Engineer: The target is a DUF86 domain-containing protein from Campylobacterales: MSNSLLCDKLQDILEAIEIVQNRTVSILTPDKFTDSDDGLVLFDSILMRLQTIGETLKSIEKSDSVFFAKFADSDIEGAIKLRDIISHHYADINPAIVFDICKNHLDQLKSKIQTMLNEACR

The starting nanobody, numbered sequentially along its chain, is: QVQLVESGGGLVQAGGSLRLSCAASGSTSSITDMGWYRQAPGKERELVAAISLGNDYTYYADSVKGRFTISRDNAKNTVYLQMNSLKPEDTAVYYCAADLKGSPALYWGQGTQVTVSS

Structure prediction before any mutation:
């Protein structure tokens, strides 16, 4: 029943989400991403993790299409689209949009990934 | 060192309004941002609204946009959360938080209970 590669990909996504949430827990406004060198390093690290999440989801869509179709929704589609934006429009990314993703969207995505893990990782 | 004191919580019927206040005291000149978190029983704290004291940027969680308004009164070192069209899902302890220049951690108030009955 479980696919060890699929399970590993889902575990990697969950870990990346948790890293982003942990690194942004004390950020009240997007100004923190741009008001210092440390903030810029944080911002780049968040973008890298968000990009990796979307890449891994896209990989699952290609390799495990029947499984993926059971869980596809706007949260997953949004994460994949964000990966495209980061890959092609990095210089144009608005820190306020990234902040909103971290604060308003990651909990829902995390819950979806945990549900997928429960099915794939026995 | 900063102290934050919340007030304005209470019991209100769904559809009603409350205004929370957070008075900051102590070394307040270092405060760069202030905001409101809430924590419902069995849930983690979530950021509800925030305001930058250096510019006009405001943030709202999607669940409260259009219903809640954060504002400040610099003369009183006070931040307000106007909560309109309250829903039972808004029931939580509301915490004021402040981010200080050079501090890695937030300063927290003790919290004020908001209960919205159906």
């Amino acid at each position: 029943m479980s696919n060890s590669l699929l399970c590993d990909k889902l575990q990697d996504i969950l870990e990346a989400i948790e890293i982003v949430q942990n690194r942004t827990v004390s950020i009240l406004t997007p100004d923190k991403f741009t008001d210092s060198d440390d903030g810029l390093v944080l911002f780049d690290s968040i973008l890298m993790r968000l990009q990796t999440i979307g890449e891994t989801l896209k990989s699952i869509e290609k390799s495990d299409s029947v499984f993926f179709a059971k869980f596809a929704d706007s949260d997953i589609e949004g994460a994949i689209k964000l990966r495209d934006i980061i890959s092609h429009h990095y210089a144009d990314i608005n820190p306020a949009i990234v902040f909103d993703i971290c604060k308003n969207h990651l909990d829902q995505l995390k819950s979806k990934i945990q549900t997928m893990l429960n099915e794939a990782c026995r | 060192q900063v102290q934050l004191v919340e007030s304005g919580g209470g019991l209100v019927q769904a559809g009603g309004s409350l205004r929370l206040s957070c008075a900051a005291s102590g070394s307040t000149s270092s405060i760069t941002d202030m905001g409101w978190y809430r924590q419902a029983p069995g849930k983690e704290r979530e950021l509800v609204a925030a305001i930058s004291l250096g510019n006009d940027y405001t943030y709202y969680a999607d669940s409260v946009k259009g219903r809640f308004t954060i504002s400040r009164d610099n003369a009183k070192n006070t931040v307000y959360l106007q909560m309109n069209s309250l829903k039972p899902e808004d029931t939580a302890v509301y915490y004021c938080a402040a981010d200080l220049k050079g501090s890695p951690a937030l300063y927290w108030g003790q919290g004020t209970q908001v209960t919205v009955s159906s």

Analyst: All structures and binding effects here are computed predictions, not measurements.

Engineer: The first variant pairs T28V in CDR1 with I51L in CDR2. T28 has no lasting contact with the target, and I51 only grazes target T29. What happens?

Analyst: The modelled interaction gets stronger, so this becomes the reference, the design to beat. V28 stays out of contact, L51 still grazes T29, and binder S52 loses its hydrogen bond to target D31. These contacts don't explain the gain, and neither mutation can be credited alone.

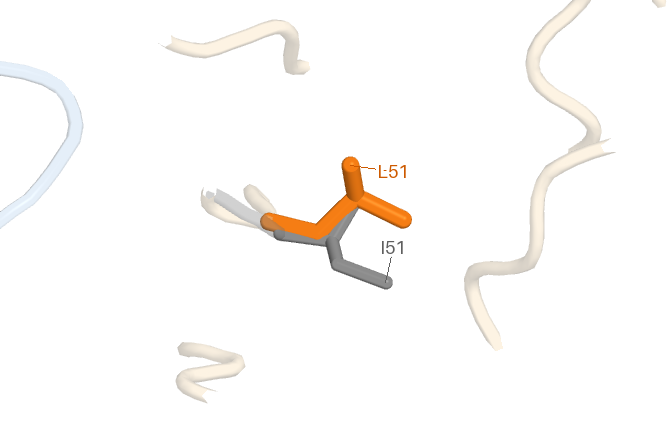
Close-up of I51L with the old side chain gray and the new one orange; no target residue, blue in these close-ups, is near enough to be drawn. The close-ups each come from a single predicted structure, whose polar contacts are dashed; the text follows the consensus of the predictions, so the two can differ.

Engineer: In CDR3, D99 rests against target K32 and forms a salt bridge with it. What does D99Q do?

Analyst: It is computed to be unfavorable. Q99 still lies against K32, but a neutral amide cannot form the salt bridge. Binder T32 gains a hydrogen bond to that lysine and binder D33 a salt bridge, which apparently do not make up for the lost charge.

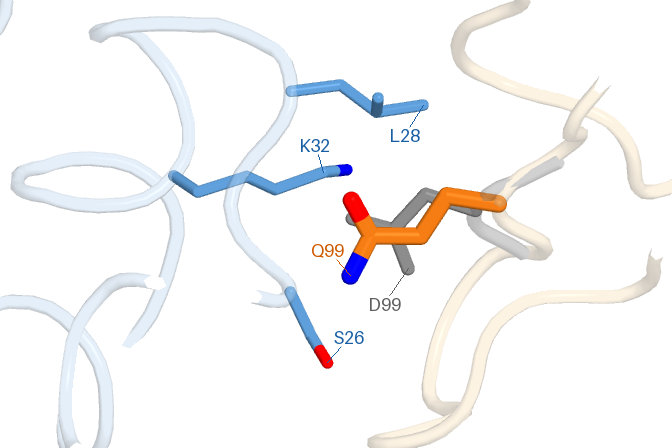
D99Q with target S26, L28 and K32.

Engineer: How about G35L in CDR1 with Y57S in CDR2? G35 brushes target L28, while Y57 lies against target T29 and P30.

Analyst: The modelled interaction gets much weaker, with no reliable binding arrangement predicted. Leucine may crowd a spot that held no side chain, and serine gives up the aromatic surface that covered T29 and P30. Either or both could be responsible.

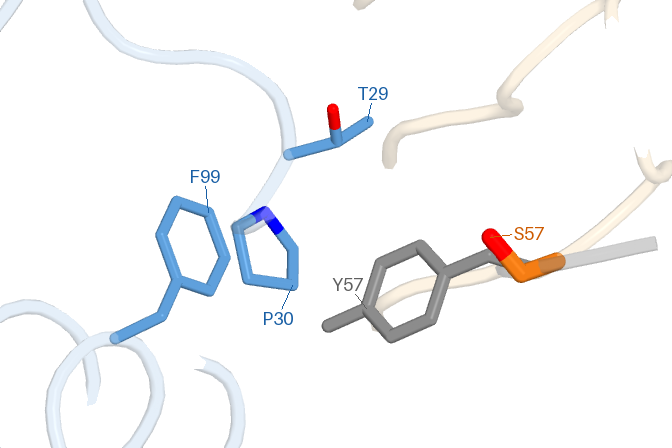
Y57S laid onto the earlier design's pose, with target T29, P30 and F99.

Engineer: S52 in CDR2 now only skims target T29 and D31. What comes of S52D?

Analyst: The modelled interaction weakens. D52 settles against T29 but brings a negative charge close to D31, and repulsion between the two carboxylates probably outweighs the added contact.

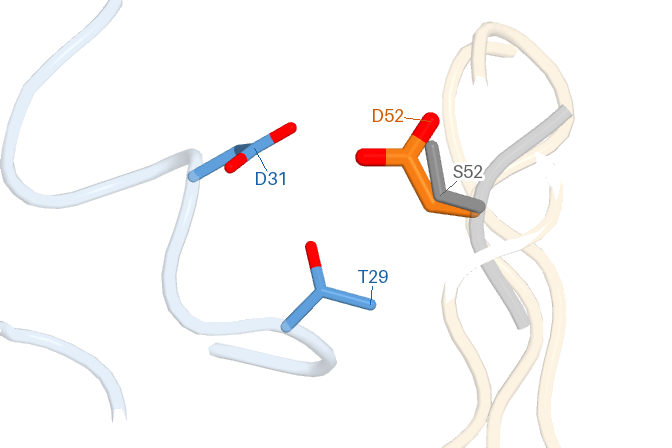
S52D with target T29 and D31.

Engineer: P104 in CDR3 makes no persistent contact with the target. And P104L?

Analyst: That is computed to be favorable and joins the reference. L104 reaches target D38, the backbones of binder L100 and S103 hydrogen-bond to target K32, and binder D99 meets target L28, though it loses its salt bridge. Leucine offers a longer nonpolar side chain, and removing proline's ring may free the loop to settle around K32.

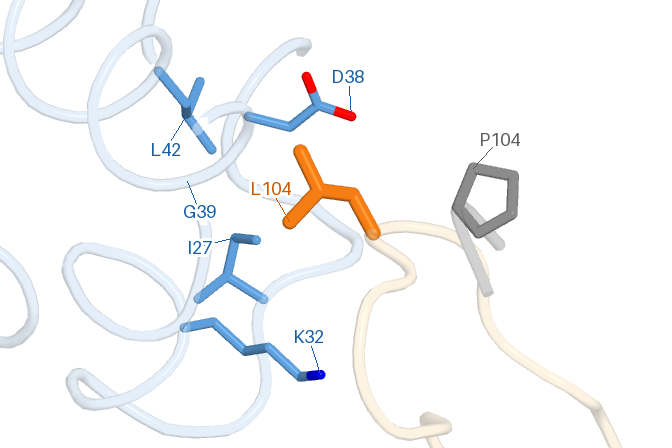
P104L with target I27, K32, D38, G39 and L42.

Engineer: Take Y57Q with D99N. Y57 covers target T29 and P30, and D99 now sits against target L28 and K32.

Analyst: Together they are computed to be unfavorable. Q57 makes no lasting contact, and binder Y59 no longer leans on target N104. N99 keeps both neighbors and hydrogen-bonds to the backbone of target S26 and L28, while binder L104's backbone also bonds to S26. Extra hydrogen bonds evidently need not mean a better design. Losing the ring, the charge or both may cost more than they return.

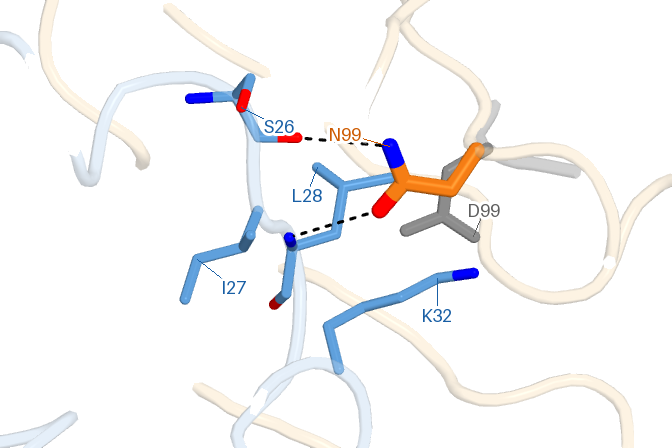
D99N with target S26, I27, L28 and K32.

Engineer: What about G35P with L104W? G35 is at the edge of target L28, and L104 rests on target D38.

Analyst: The modelled interaction becomes far weaker, and no dependable docking emerges. Proline could distort the strand at position 35, or tryptophan could be too bulky at 104. Both replacements of G35 come with a lost pose, which casts suspicion on that site, but each has a companion mutation.

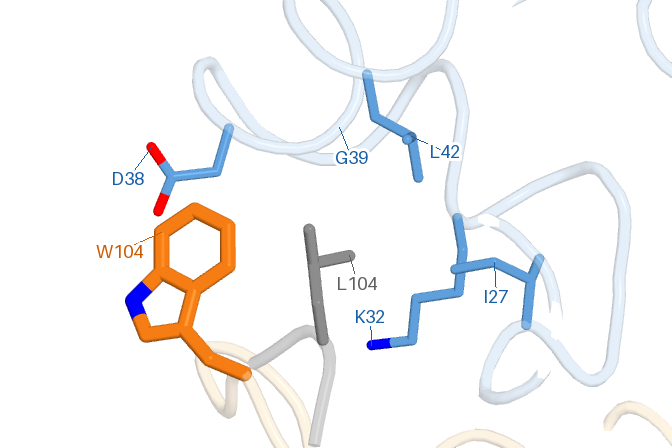
L104W laid onto the earlier design's pose, with target I27, K32, D38, G39 and L42.

Engineer: Binder T32, in CDR1, makes only slight contact with target K32. How does T32A fare?

Analyst: It strengthens the modelled interaction and is carried into the reference. A32 itself still only grazes K32, but binder D99 regains its salt bridge to that lysine, and the backbone of binder G102 hydrogen-bonds to target D35. The effect looks indirect: a smaller side chain may let CDR3 seat better.

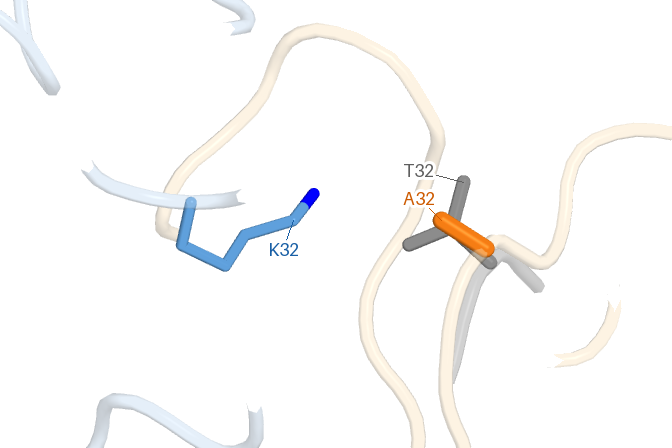
T32A with target K32.

Engineer: A98 in CDR3 just brushes target L28. What does A98G change?

Analyst: The modelled interaction is about the same, so the reference keeps alanine. G98 is equally marginal to L28, suggesting that the methyl group contributes little.

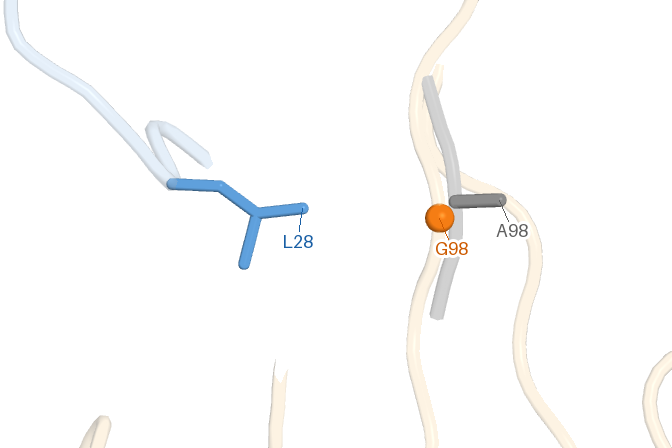
A98G with target L28.

Engineer: Consider M34P in CDR1 with S52T in CDR2. M34 has a glancing contact with target L28, and S52 with target T29.

Analyst: The pair is computed to be strongly unfavorable. P34 still grazes L28 and T52 presses against T29, but binder N55 loses its hydrogen bond to target D31, Y57 leaves T29, and G102 loses its bond to target D35. Proline may disturb a side-chain position that normally faces the nanobody's core, or the branched threonine may displace CDR2. The two effects cannot be separated here.

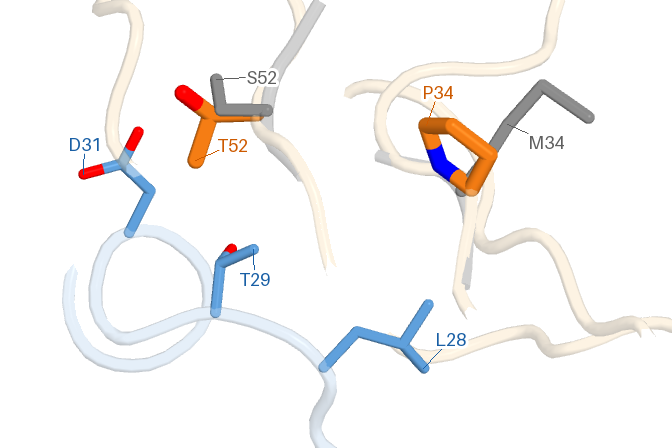
S52T and M34P with target L28, T29 and D31.

Engineer: L100 in CDR3 hydrogen-bonds to target K32 through its backbone. What follows from L100W?

Analyst: There is little change in the modelled interaction, and leucine stays. W100 makes the same bond, although binder L104 loses a contact with K32. A backbone bond needs no particular side chain, which probably explains the tolerance.

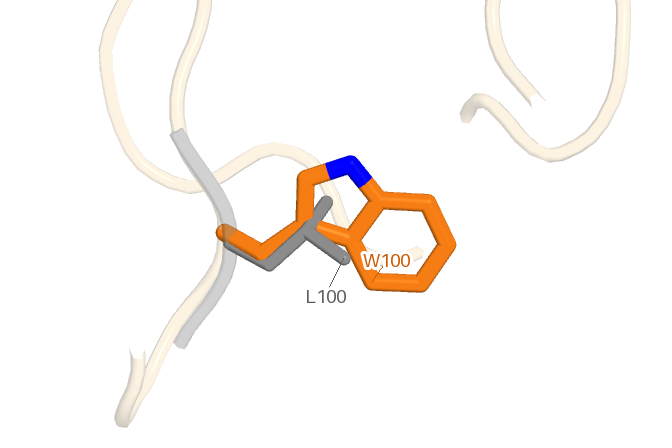
L100W, with no target residue near enough to be drawn.

Engineer: And L100N with K101R? L100 has that backbone bond, and its CDR3 neighbor K101 skims target K32 and D35.

Analyst: The pair is computed to be roughly neutral and is not kept. N100 preserves the bond, and R101 stays as peripheral as the lysine, with the same charge. Neither side chain seems to engage the target much.

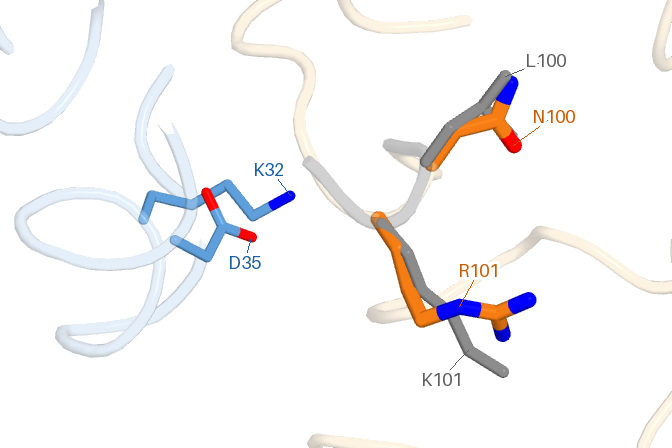
L100N and K101R with target K32 and D35.

Engineer: A50 in CDR2 sits against target L28. What is the result of A50M?

Analyst: The modelled interaction gets much weaker. M50 touches both L28 and T29, and framework residue L47 gains contact with target F99. However, binder Y57 comes away from T29 and P30, and N55 loses its bond to target D31. The long side chain probably wedges CDR2 off the target where alanine fits snugly.

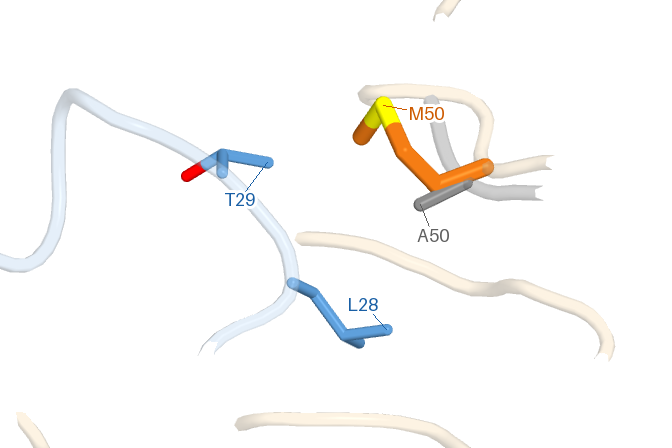
A50M with target L28 and T29.

Engineer: Binder L100 and S103, both in CDR3, each bond to target K32 through the backbone. What about L100F with S103D?

Analyst: The modelled interaction holds about level, so the reference stands. Both backbone bonds persist. D103 forms no salt bridge with K32, so an acid near this lysine seems to need the right placement to help.

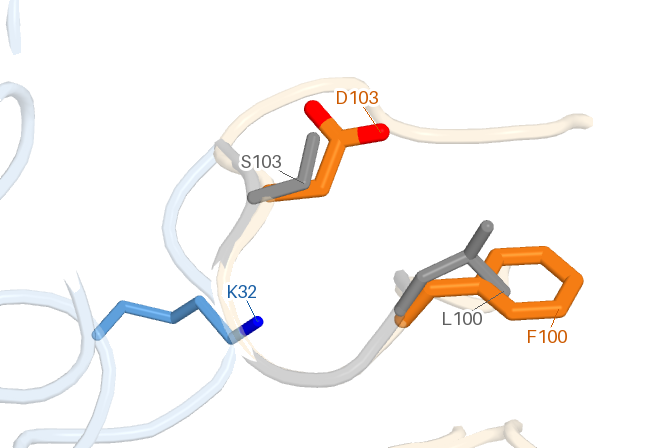
S103D and L100F with target K32.

Engineer: D33 in CDR1 lies against target L28 and T29 and hydrogen-bonds to T29. How does D33V do?

Analyst: It is computed to be highly unfavorable, leaving no trustworthy pose. Valine cannot make that side-chain hydrogen bond, and its branched shape may fit poorly. Since this is a lone mutation, D33 looks like an anchor of the interface.

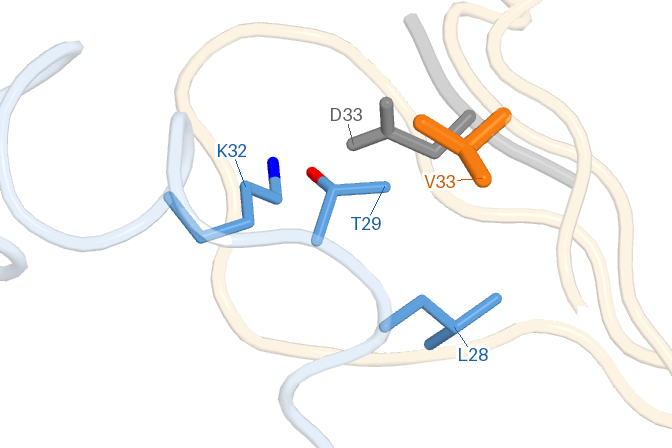
D33V with target L28, T29 and K32.

Engineer: Binder S103 has its backbone bond to target K32. What does S103T bring?

Analyst: The modelled interaction is essentially unchanged, and serine stays. T103 keeps the bond, while binder G102 loses its bond to target D35, which therefore seems dispensable on its own.

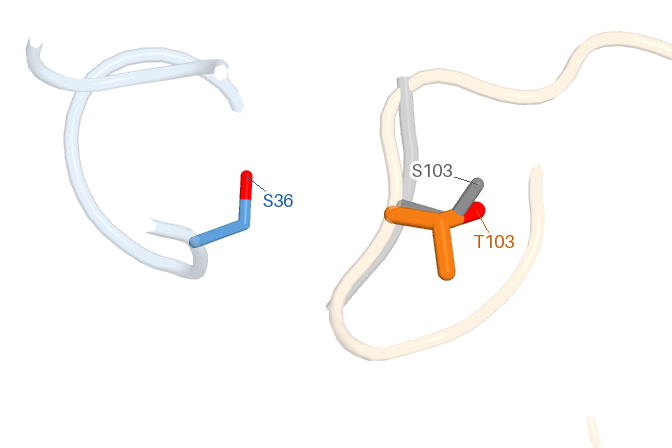
S103T with target S36.

Engineer: Which design comes out best overall?

Analyst: The one carrying T28V, T32A, I51L and P104L. Its modelled interaction is much stronger than the starting design's, and its interface is predicted with confidence.

Its sequence is: QVQLVESGGGLVQAGGSLRLSCAASGSVSSIADMGWYRQAPGKERELVAALSLGNDYTYYADSVKGRFTISRDNAKNTVYLQMNSLKPEDTAVYYCAADLKGSLALYWGQGTQVTVSS

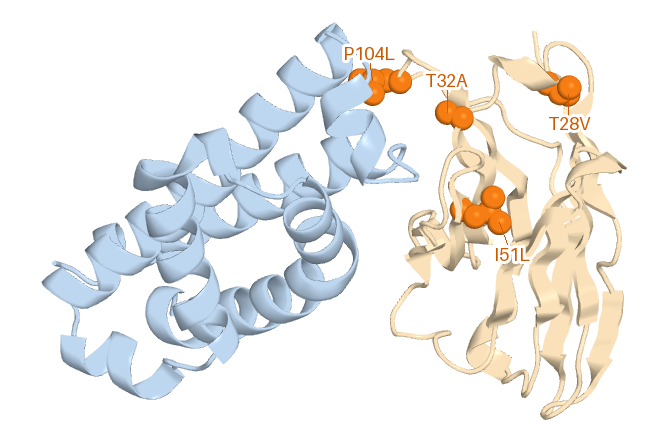
The whole final complex, target pale blue and binder pale orange, with side chains that differ from the start as orange spheres.

Engineer: So what does this target want from a binder?

Analyst: The predictions favor a close fit around target L28, T29 and P30. Binder D33 supplies a hydrogen bond to T29, a small A50 leaves room for L28, and Y57 lays an aromatic ring over T29 and P30, though that tyrosine is only ever replaced in paired mutations. Binder Y37, L47 and L106 also surround L28, N55 bonds to target D31, and Y59 and D62 bond to target N104, but none of these is varied.

Around target K32, the predictions favor an acid at binder position 99, alanine at 32, and leucine at 104, where it rests on target K32, D38 and G39. Binder positions 100 and 103 work through their backbones and accept all the side chains tried.

The predictions argue against bulk at binder position 50, an acid at 52 beside target D31, and giving up the aspartate at 33 or 99. Replacing G35 or putting proline at 34 also looks risky, although that evidence comes only from paired mutations.